# Mutating a nanobody against a FeoA family protein

The target is a FeoA family protein from Tepidibacter: MQTTLKDLDIEKKCIVIGLLNDGISRRRMLDLGIVPGALIEGIRKSPLGEPKLYKIKGALIALRKEETVNILVKIVEK

The starting nanobody, numbered sequentially along its chain: QVQLQESGGGLVQPGGSLRLSCAASGTIIKENTMGWYRQAPGKERELVASINSRGRTYYAESVEGRFTISRDNVKNTLYLQMNSLKPEDTAMYYCRDIDTDSWGQGTQVTVSS

The two are predicted to dock like this:
Amino acid sequence: MQTTLKDLDIEKKCIVIGLLNDGISRRRMLDLGIVPGALIEGIRKSPLGEPKLYKIKGALIALRKEETVNILVKIVEK
Amino acid sequence: QVQLQESGGGLVQPGGSLRLSCAASGTIIKENTMGWYRQAPGKERELVASINSRGRTYYAESVEGRFTISRDNVKNTLYLQMNSLKPEDTAMYYCRDIDTDSWGQGTQVTVSS
Repeated sequence: MQTTLKDLDIEKKCIVIGLLNDGISRRRMLDLGIVPGALIEGIRKSPLGEPKLYKIKGALIALRKEETVNILVKIVEK
Repeated sequence: QVQLQESGGGLVQPGGSLRLSCAASGTIIKENTMGWYRQAPGKERELVASINSRGRTYYAESVEGRFTISRDNVKNTLYLQMNSLKPEDTAMYYCRDIDTDSWGQGTQVTVSS
């Protein structure tokens, strides 16, 4: 299923297919390893639901919805 | 509260064109990431095109080069121009404000000979 990273549930995985980010925000995403083909796993969310913790290239990265709406993914089963 | 109203769906022959519209209220679409999703019978709803607040666009590979997402910020309306339609494009099409997680009711697109 193709969507944005915002929609990735806890314990689910996805593969990045593209970025809508530009400028400094895009550079930061790329530096974090958020590139086409990267595997991302939803780990948990804060009590308020945001930010949400993701596993990306072995690192735990917190992202807010303002960032995740710009990260295009294909959700994988399991 | 956010309201999204799609229109412009219908029955069209293969190779034909349709333009979907999504009139929005309770949100300012130029400030948000907006998307068109579709759901074919027996399949999951999937993103086919999106546009963010800075005007950058994404298209699913299956529609690249045939579909164009755009918006009219004065009318607060999102569009999907669909050209060279194929039977595989048959689905219910939904407008979504991704930032607010708001959905329209959907408009049916049916491509058949």

All structures and binding effects here are inferred by computation rather than observed in experiments.

## 1. T33I

T33I appears detrimental to predicted binding. In the starting design, our first incumbent, T33 in CDR1 rests against V69 on a target helix. Isoleucine might seem a natural partner for valine, but the variant yields no reliable pose. The spot may be too tight for it, or may favor threonine's hydroxyl.

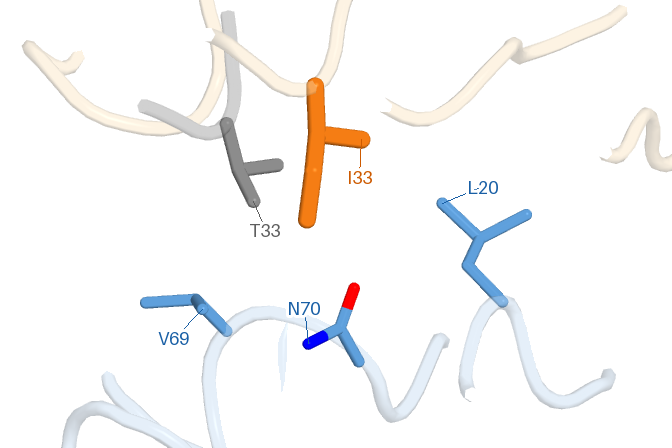
T33I beside target L20, V69 and N70, with the old side chain in gray, the new one in orange and target residues in blue. Dashes in these pictures mark polar contacts in a single prediction; some don't hold up in repeat predictions, and the text doesn't count them.

## 2. R96L

According to the structural model, R96L sharply decreases binding. R96 in CDR3 forms a salt bridge with target D7, despite lying near the positively charged K6. Leucine removes that possible repulsion but cannot pair with aspartate, and the model no longer places the nanobody with confidence. The salt bridge probably matters more than the unfavorable neighbor.

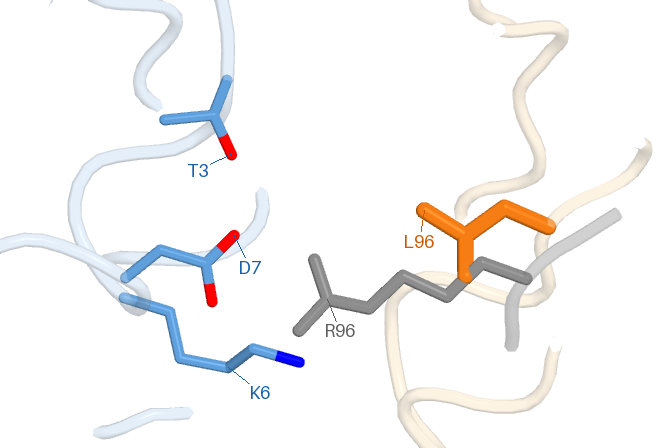
R96L with target T3, K6 and D7.

## 3. N52S

The prediction for N52S is enhanced affinity. N52 in CDR2 leans on target L20 and hydrogen bonds to both the L20 backbone and N70. Serine keeps only the packing, while the nanobody's D99 gains contact with target V69. A smaller residue may let the loops settle more comfortably, even at the cost of hydrogen bonds. This variant becomes the incumbent.

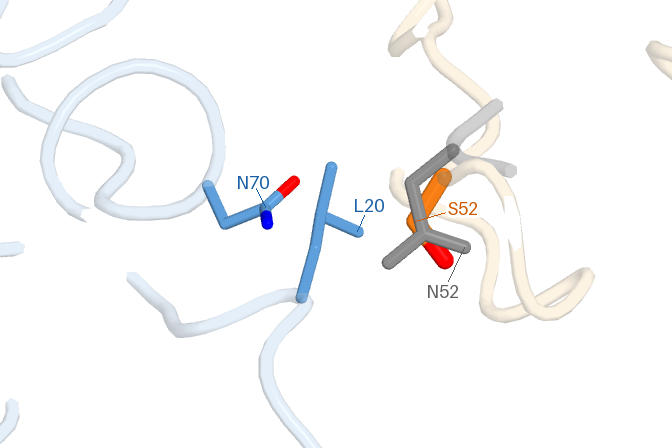
N52S with target L20 and N70.

## 4. D101N

Applied to the incumbent, D101N is expected to disfavor binding. Aspartate and asparagine alike only graze target K6 from this CDR3 position, but elsewhere the framework's Y37 loses its hydrogen bond to target T3. Removing a negative charge near a lysine could also contribute, though the local contacts offer no clear explanation. D101 stays.

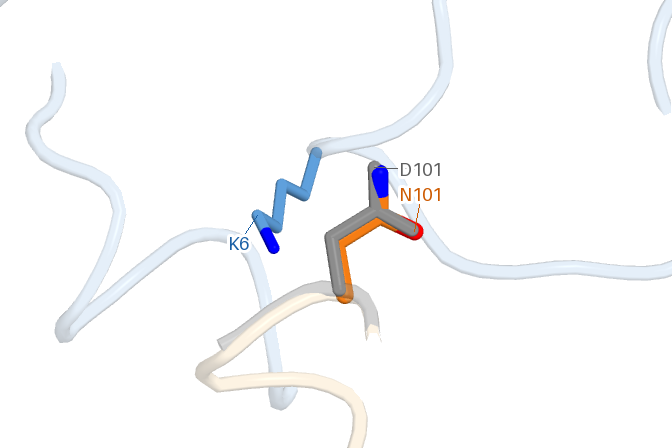
D101N near target K6.

## 5. R96H

With R96H in place, predicted binding falls steeply. Histidine is polar, but it is shorter than arginine and mostly uncharged at neutral pH, making it a poor substitute in the salt bridge to target D7. As with leucine, no dependable pose emerges, so polarity alone seems insufficient.

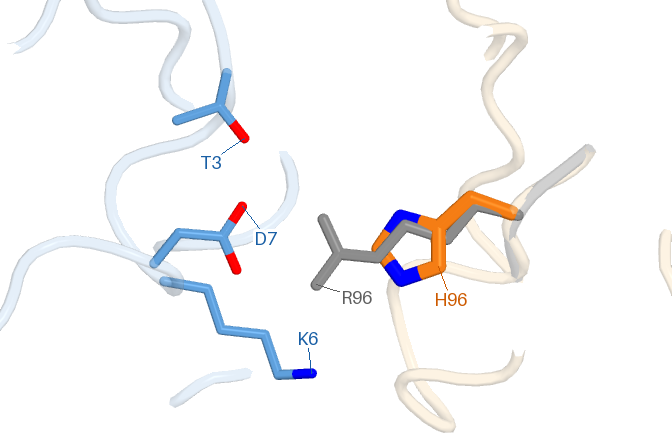
R96H laid onto the earlier design's pose, with target T3, K6 and D7.

## 6. Y58F

Y58F appears beneficial to modelled binding. Y58 in CDR2 lies against I17 and L72 on the target's strands and hydrogen bonds to Q2. Phenylalanine gives up that bond, keeps the packing and also touches G18, while the backbone of framework L47 gains a hydrogen bond to target Q2. The ring seems to be what this hydrophobic patch needs. Y58F joins N52S in the incumbent.

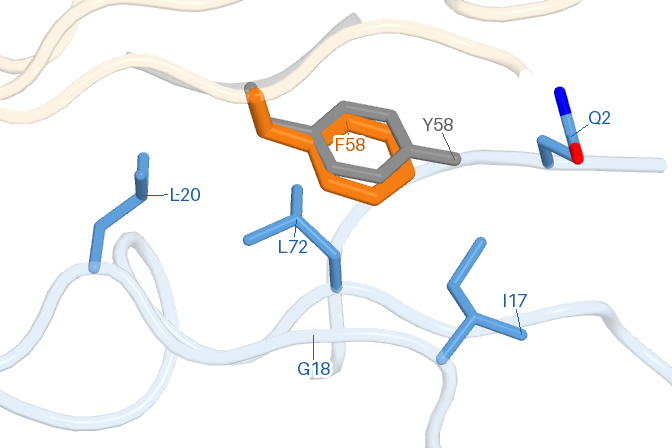
Y58F with target Q2, I17, G18, L20 and L72.

## 7. T100L

According to the structural model, T100L leaves binding essentially unaffected. This CDR3 position hardly reaches target K6 with either side chain, so leucine's extra hydrophobic surface probably has nothing to bury itself against. The incumbent keeps T100.

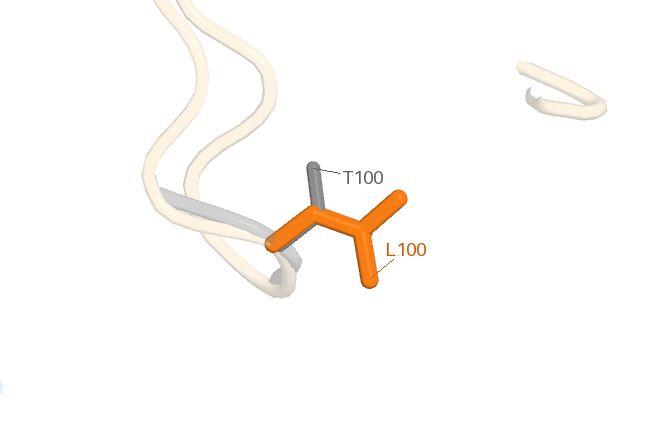
T100L, with no target residue close enough to be drawn.

## 8. S50F

The computed verdict on S50F is reduced affinity. S50 in CDR2 only brushes target L20 and L72, whereas phenylalanine presses against T3, T4 and L72.

The surrounding interface rearranges. The nanobody's Y37 trades its hydrogen bond with target T3 for one with the Q2 backbone, and L47 loses both its backbone pairing with Q2 and its packing on T3. New hydrogen bonds from nanobody R56 to the target's N21 backbone, and from R96 to T3, apparently fail to compensate. The ring may be wedging the framework out of position, and S50 stays.

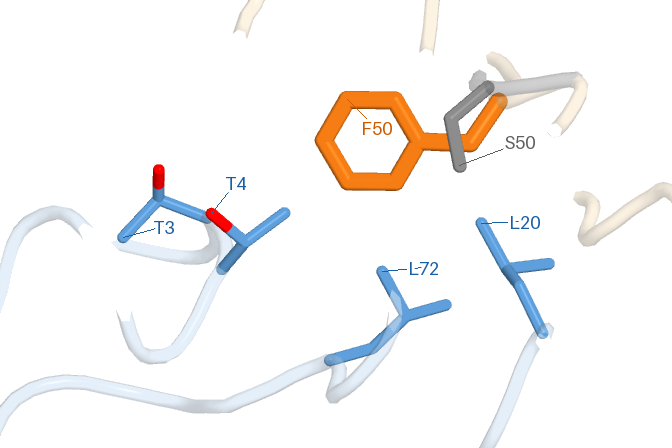
S50F with target T3, T4, L20 and L72.

## 9. T33I

Applied to the current incumbent, T33I strongly disfavors predicted binding. In this background, T33 hydrogen bonds to target N70 as well as touching V69. Isoleucine is bulkier and cannot make that bond, and again the pose is uncertain. Having more to lose could explain why the penalty exceeds the earlier one.

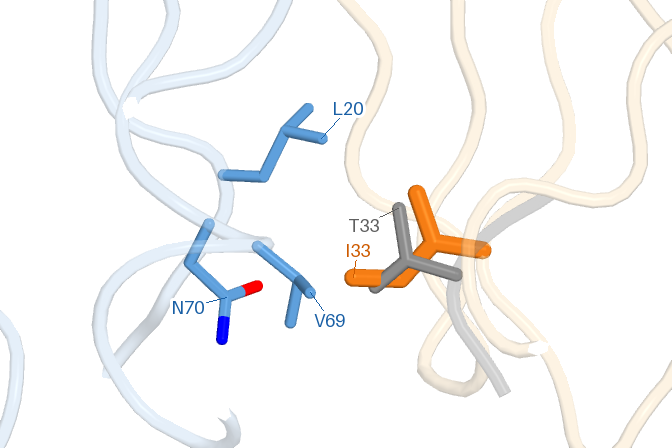
T33I with target L20, V69 and N70.

## 10. R96Y

With R96Y in place, computed binding drops sharply. Tyrosine offers length and a hydrogen bond donor, but no positive charge for target D7, and the model cannot settle on a trustworthy complex. Leucine, histidine and tyrosine differ widely yet fare alike, pointing to arginine's charge and reach as the missing ingredients.

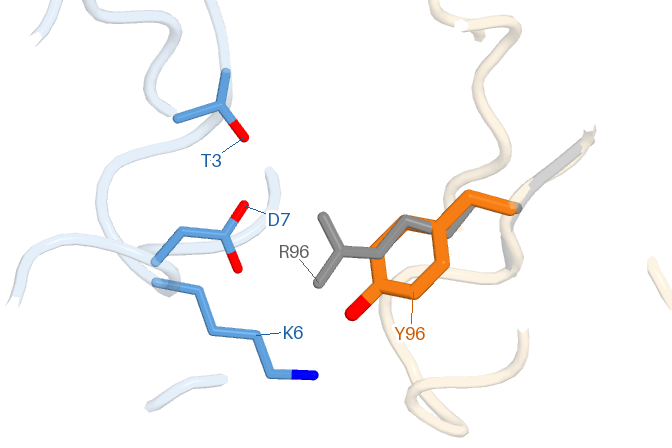
R96Y laid onto the earlier design's pose, with target T3, K6 and D7.

## 11. R56F

R56F appears highly detrimental to predicted binding. R56 in CDR2 lies against target L20, close to the similarly charged R26. Phenylalanine could in principle keep the packing and relieve the repulsion, but no convincing pose results. A flexible, polar-tipped side chain may suit this loop, which also carries the acidic D22, better than a rigid ring does. R56 is retained.

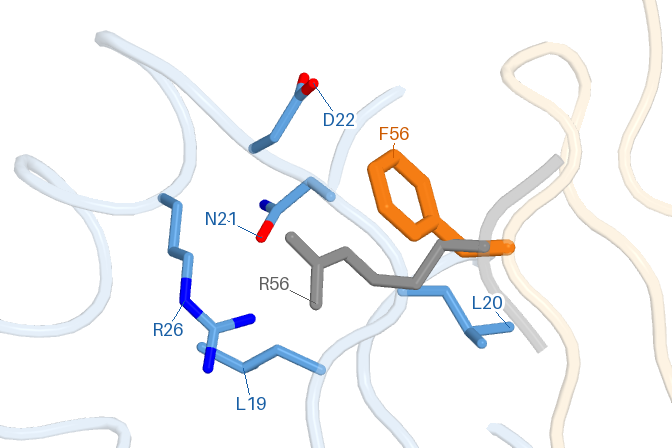
R56F with target L19, L20, N21, D22 and R26.

## 12. D99L

According to the structural model, D99L increases binding. D99 in CDR3 touches target V69 and uses its backbone to hydrogen bond with K6. That bond is absent with leucine, which instead spreads across K65, E66 and V69 on a target helix.

Lysine and glutamate have hydrocarbon stems, so together with valine they can offer a good surface for a nonpolar side chain. Removing a negative charge near E66 may help too. D99L is carried forward alongside N52S and Y58F.

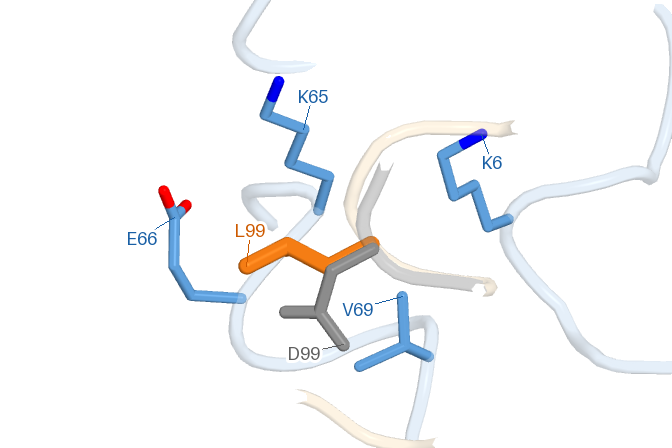
D99L with target K6, K65, E66 and V69.

## 13. I28T

I28T is predicted to be roughly affinity-neutral. Although position 28 belongs to CDR1, neither isoleucine nor threonine makes lasting contact with the target, which likely explains the indifference. The incumbent keeps I28.

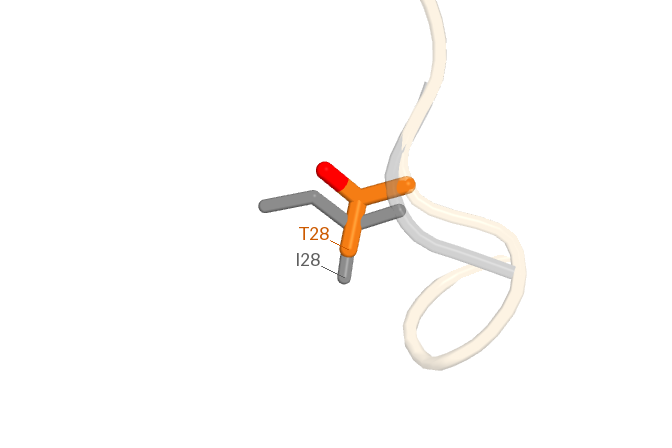
I28T, with no target residue near enough to be drawn.

## 14. T33R

Applied to the incumbent, T33R is computed to weaken binding greatly. Arginine preserves threonine's packing on target V69 and hydrogen bond to N70. It also reaches L20 and hydrogen bonds to the backbones of L20 and V69.

The cost shows up in the nanobody's CDR2. Although F58 gains contact with target L20, both S52 and R56 lose it, and R54 stops packing against target D22. The long side chain seems to win its contacts by displacing its neighbors, so T33 stays.

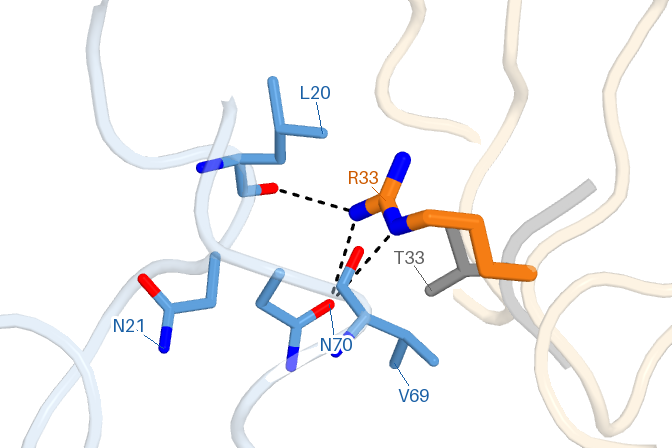
T33R with target L20, N21, V69 and N70.

## 15. S50W

With S50W in place, modelled binding falls a long way. Where serine barely meets target L20 and L72, tryptophan packs against both, plus T4 and N70. Those contacts do not explain the drop by themselves. Together with S50F, however, the result suggests that this gap is too small for an aromatic ring, and the variant is dropped.

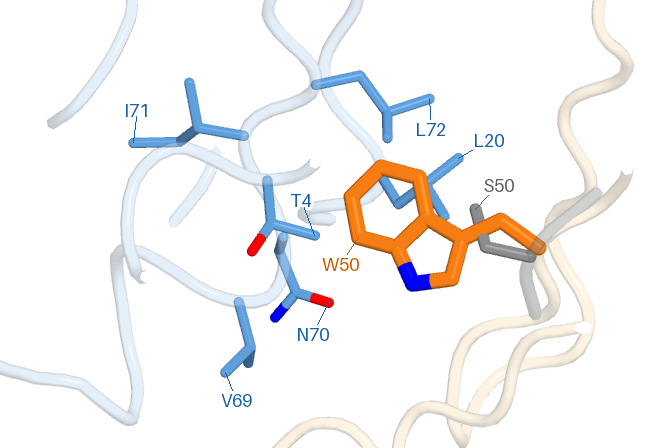
S50W with target T4, L20, V69, N70, I71 and L72.

## 16. T33E

T33E appears detrimental to predicted binding. Glutamate still touches target V69 and N70 but loses the hydrogen bond to N70, while the nanobody's F58 gains contact with target L20. Nonpolar, positive and negative replacements have all done worse than threonine. Each is larger, making size a plausible common cause, and the incumbent stands.

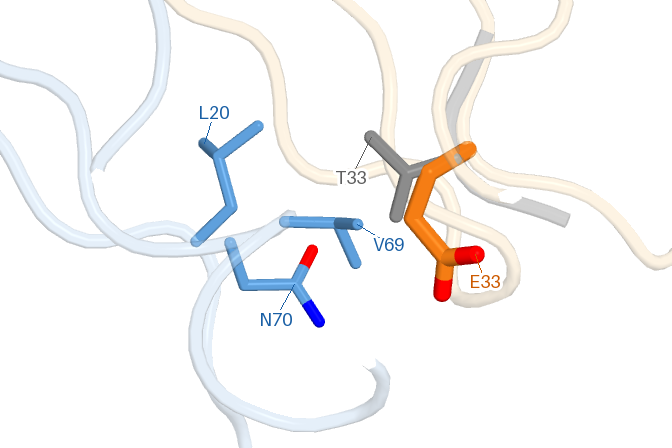
T33E with target L20, V69 and N70.

## The best design

The best design is N52S+Y58F+D99L, with a confidently modelled interface and much stronger predicted binding than the start.

Its sequence: QVQLQESGGGLVQPGGSLRLSCAASGTIIKENTMGWYRQAPGKERELVASISSRGRTFYAESVEGRFTISRDNVKNTLYLQMNSLKPEDTAMYYCRDILTDSWGQGTQVTVSS

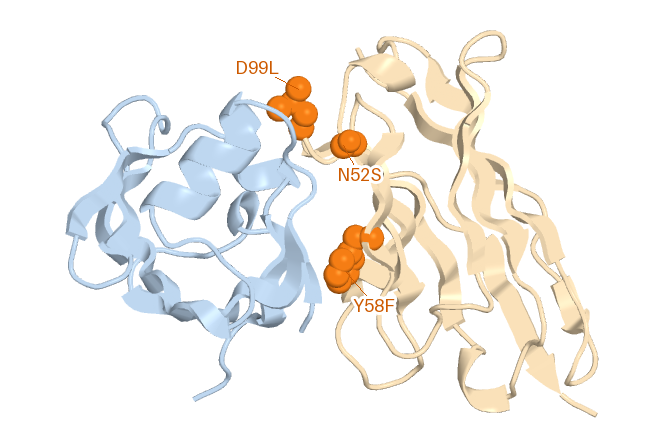
The whole final complex, with the target in pale blue, the nanobody in pale orange and the side chains that differ from the start as orange spheres.

## What this target wants from a binder

The predictions favor a few polar anchors combined with well-placed hydrophobic packing. Keep arginine at nanobody position 96 to pair with target D7, and a compact threonine at 33 against target V69 and N70. R56 is also worth keeping beside target L20 and D22, despite the nearby R26.

The modelled gains come from a small serine at 52 against target L20, phenylalanine at 58 on target I17 and L72, and leucine at 99 across target K65, E66 and V69. Each of these mutations gives up hydrogen bonding at its own position, so not every such bond needs preserving.

Other nanobody residues support the modelled interface but were never mutated. R54 forms a salt bridge with target D22, I98 packs against target T4 and V69, and framework residues Y37 and L47 hold the target's strand at Q2 and T3.

The predictions argue against larger side chains at 33, aromatic rings at 50, phenylalanine at 56, and swapping away the charge at 96 or 101. The mutations at 28 and 100 make little difference. Extra contacts seem to pay off on this target only when they fit without crowding the rest of the interface.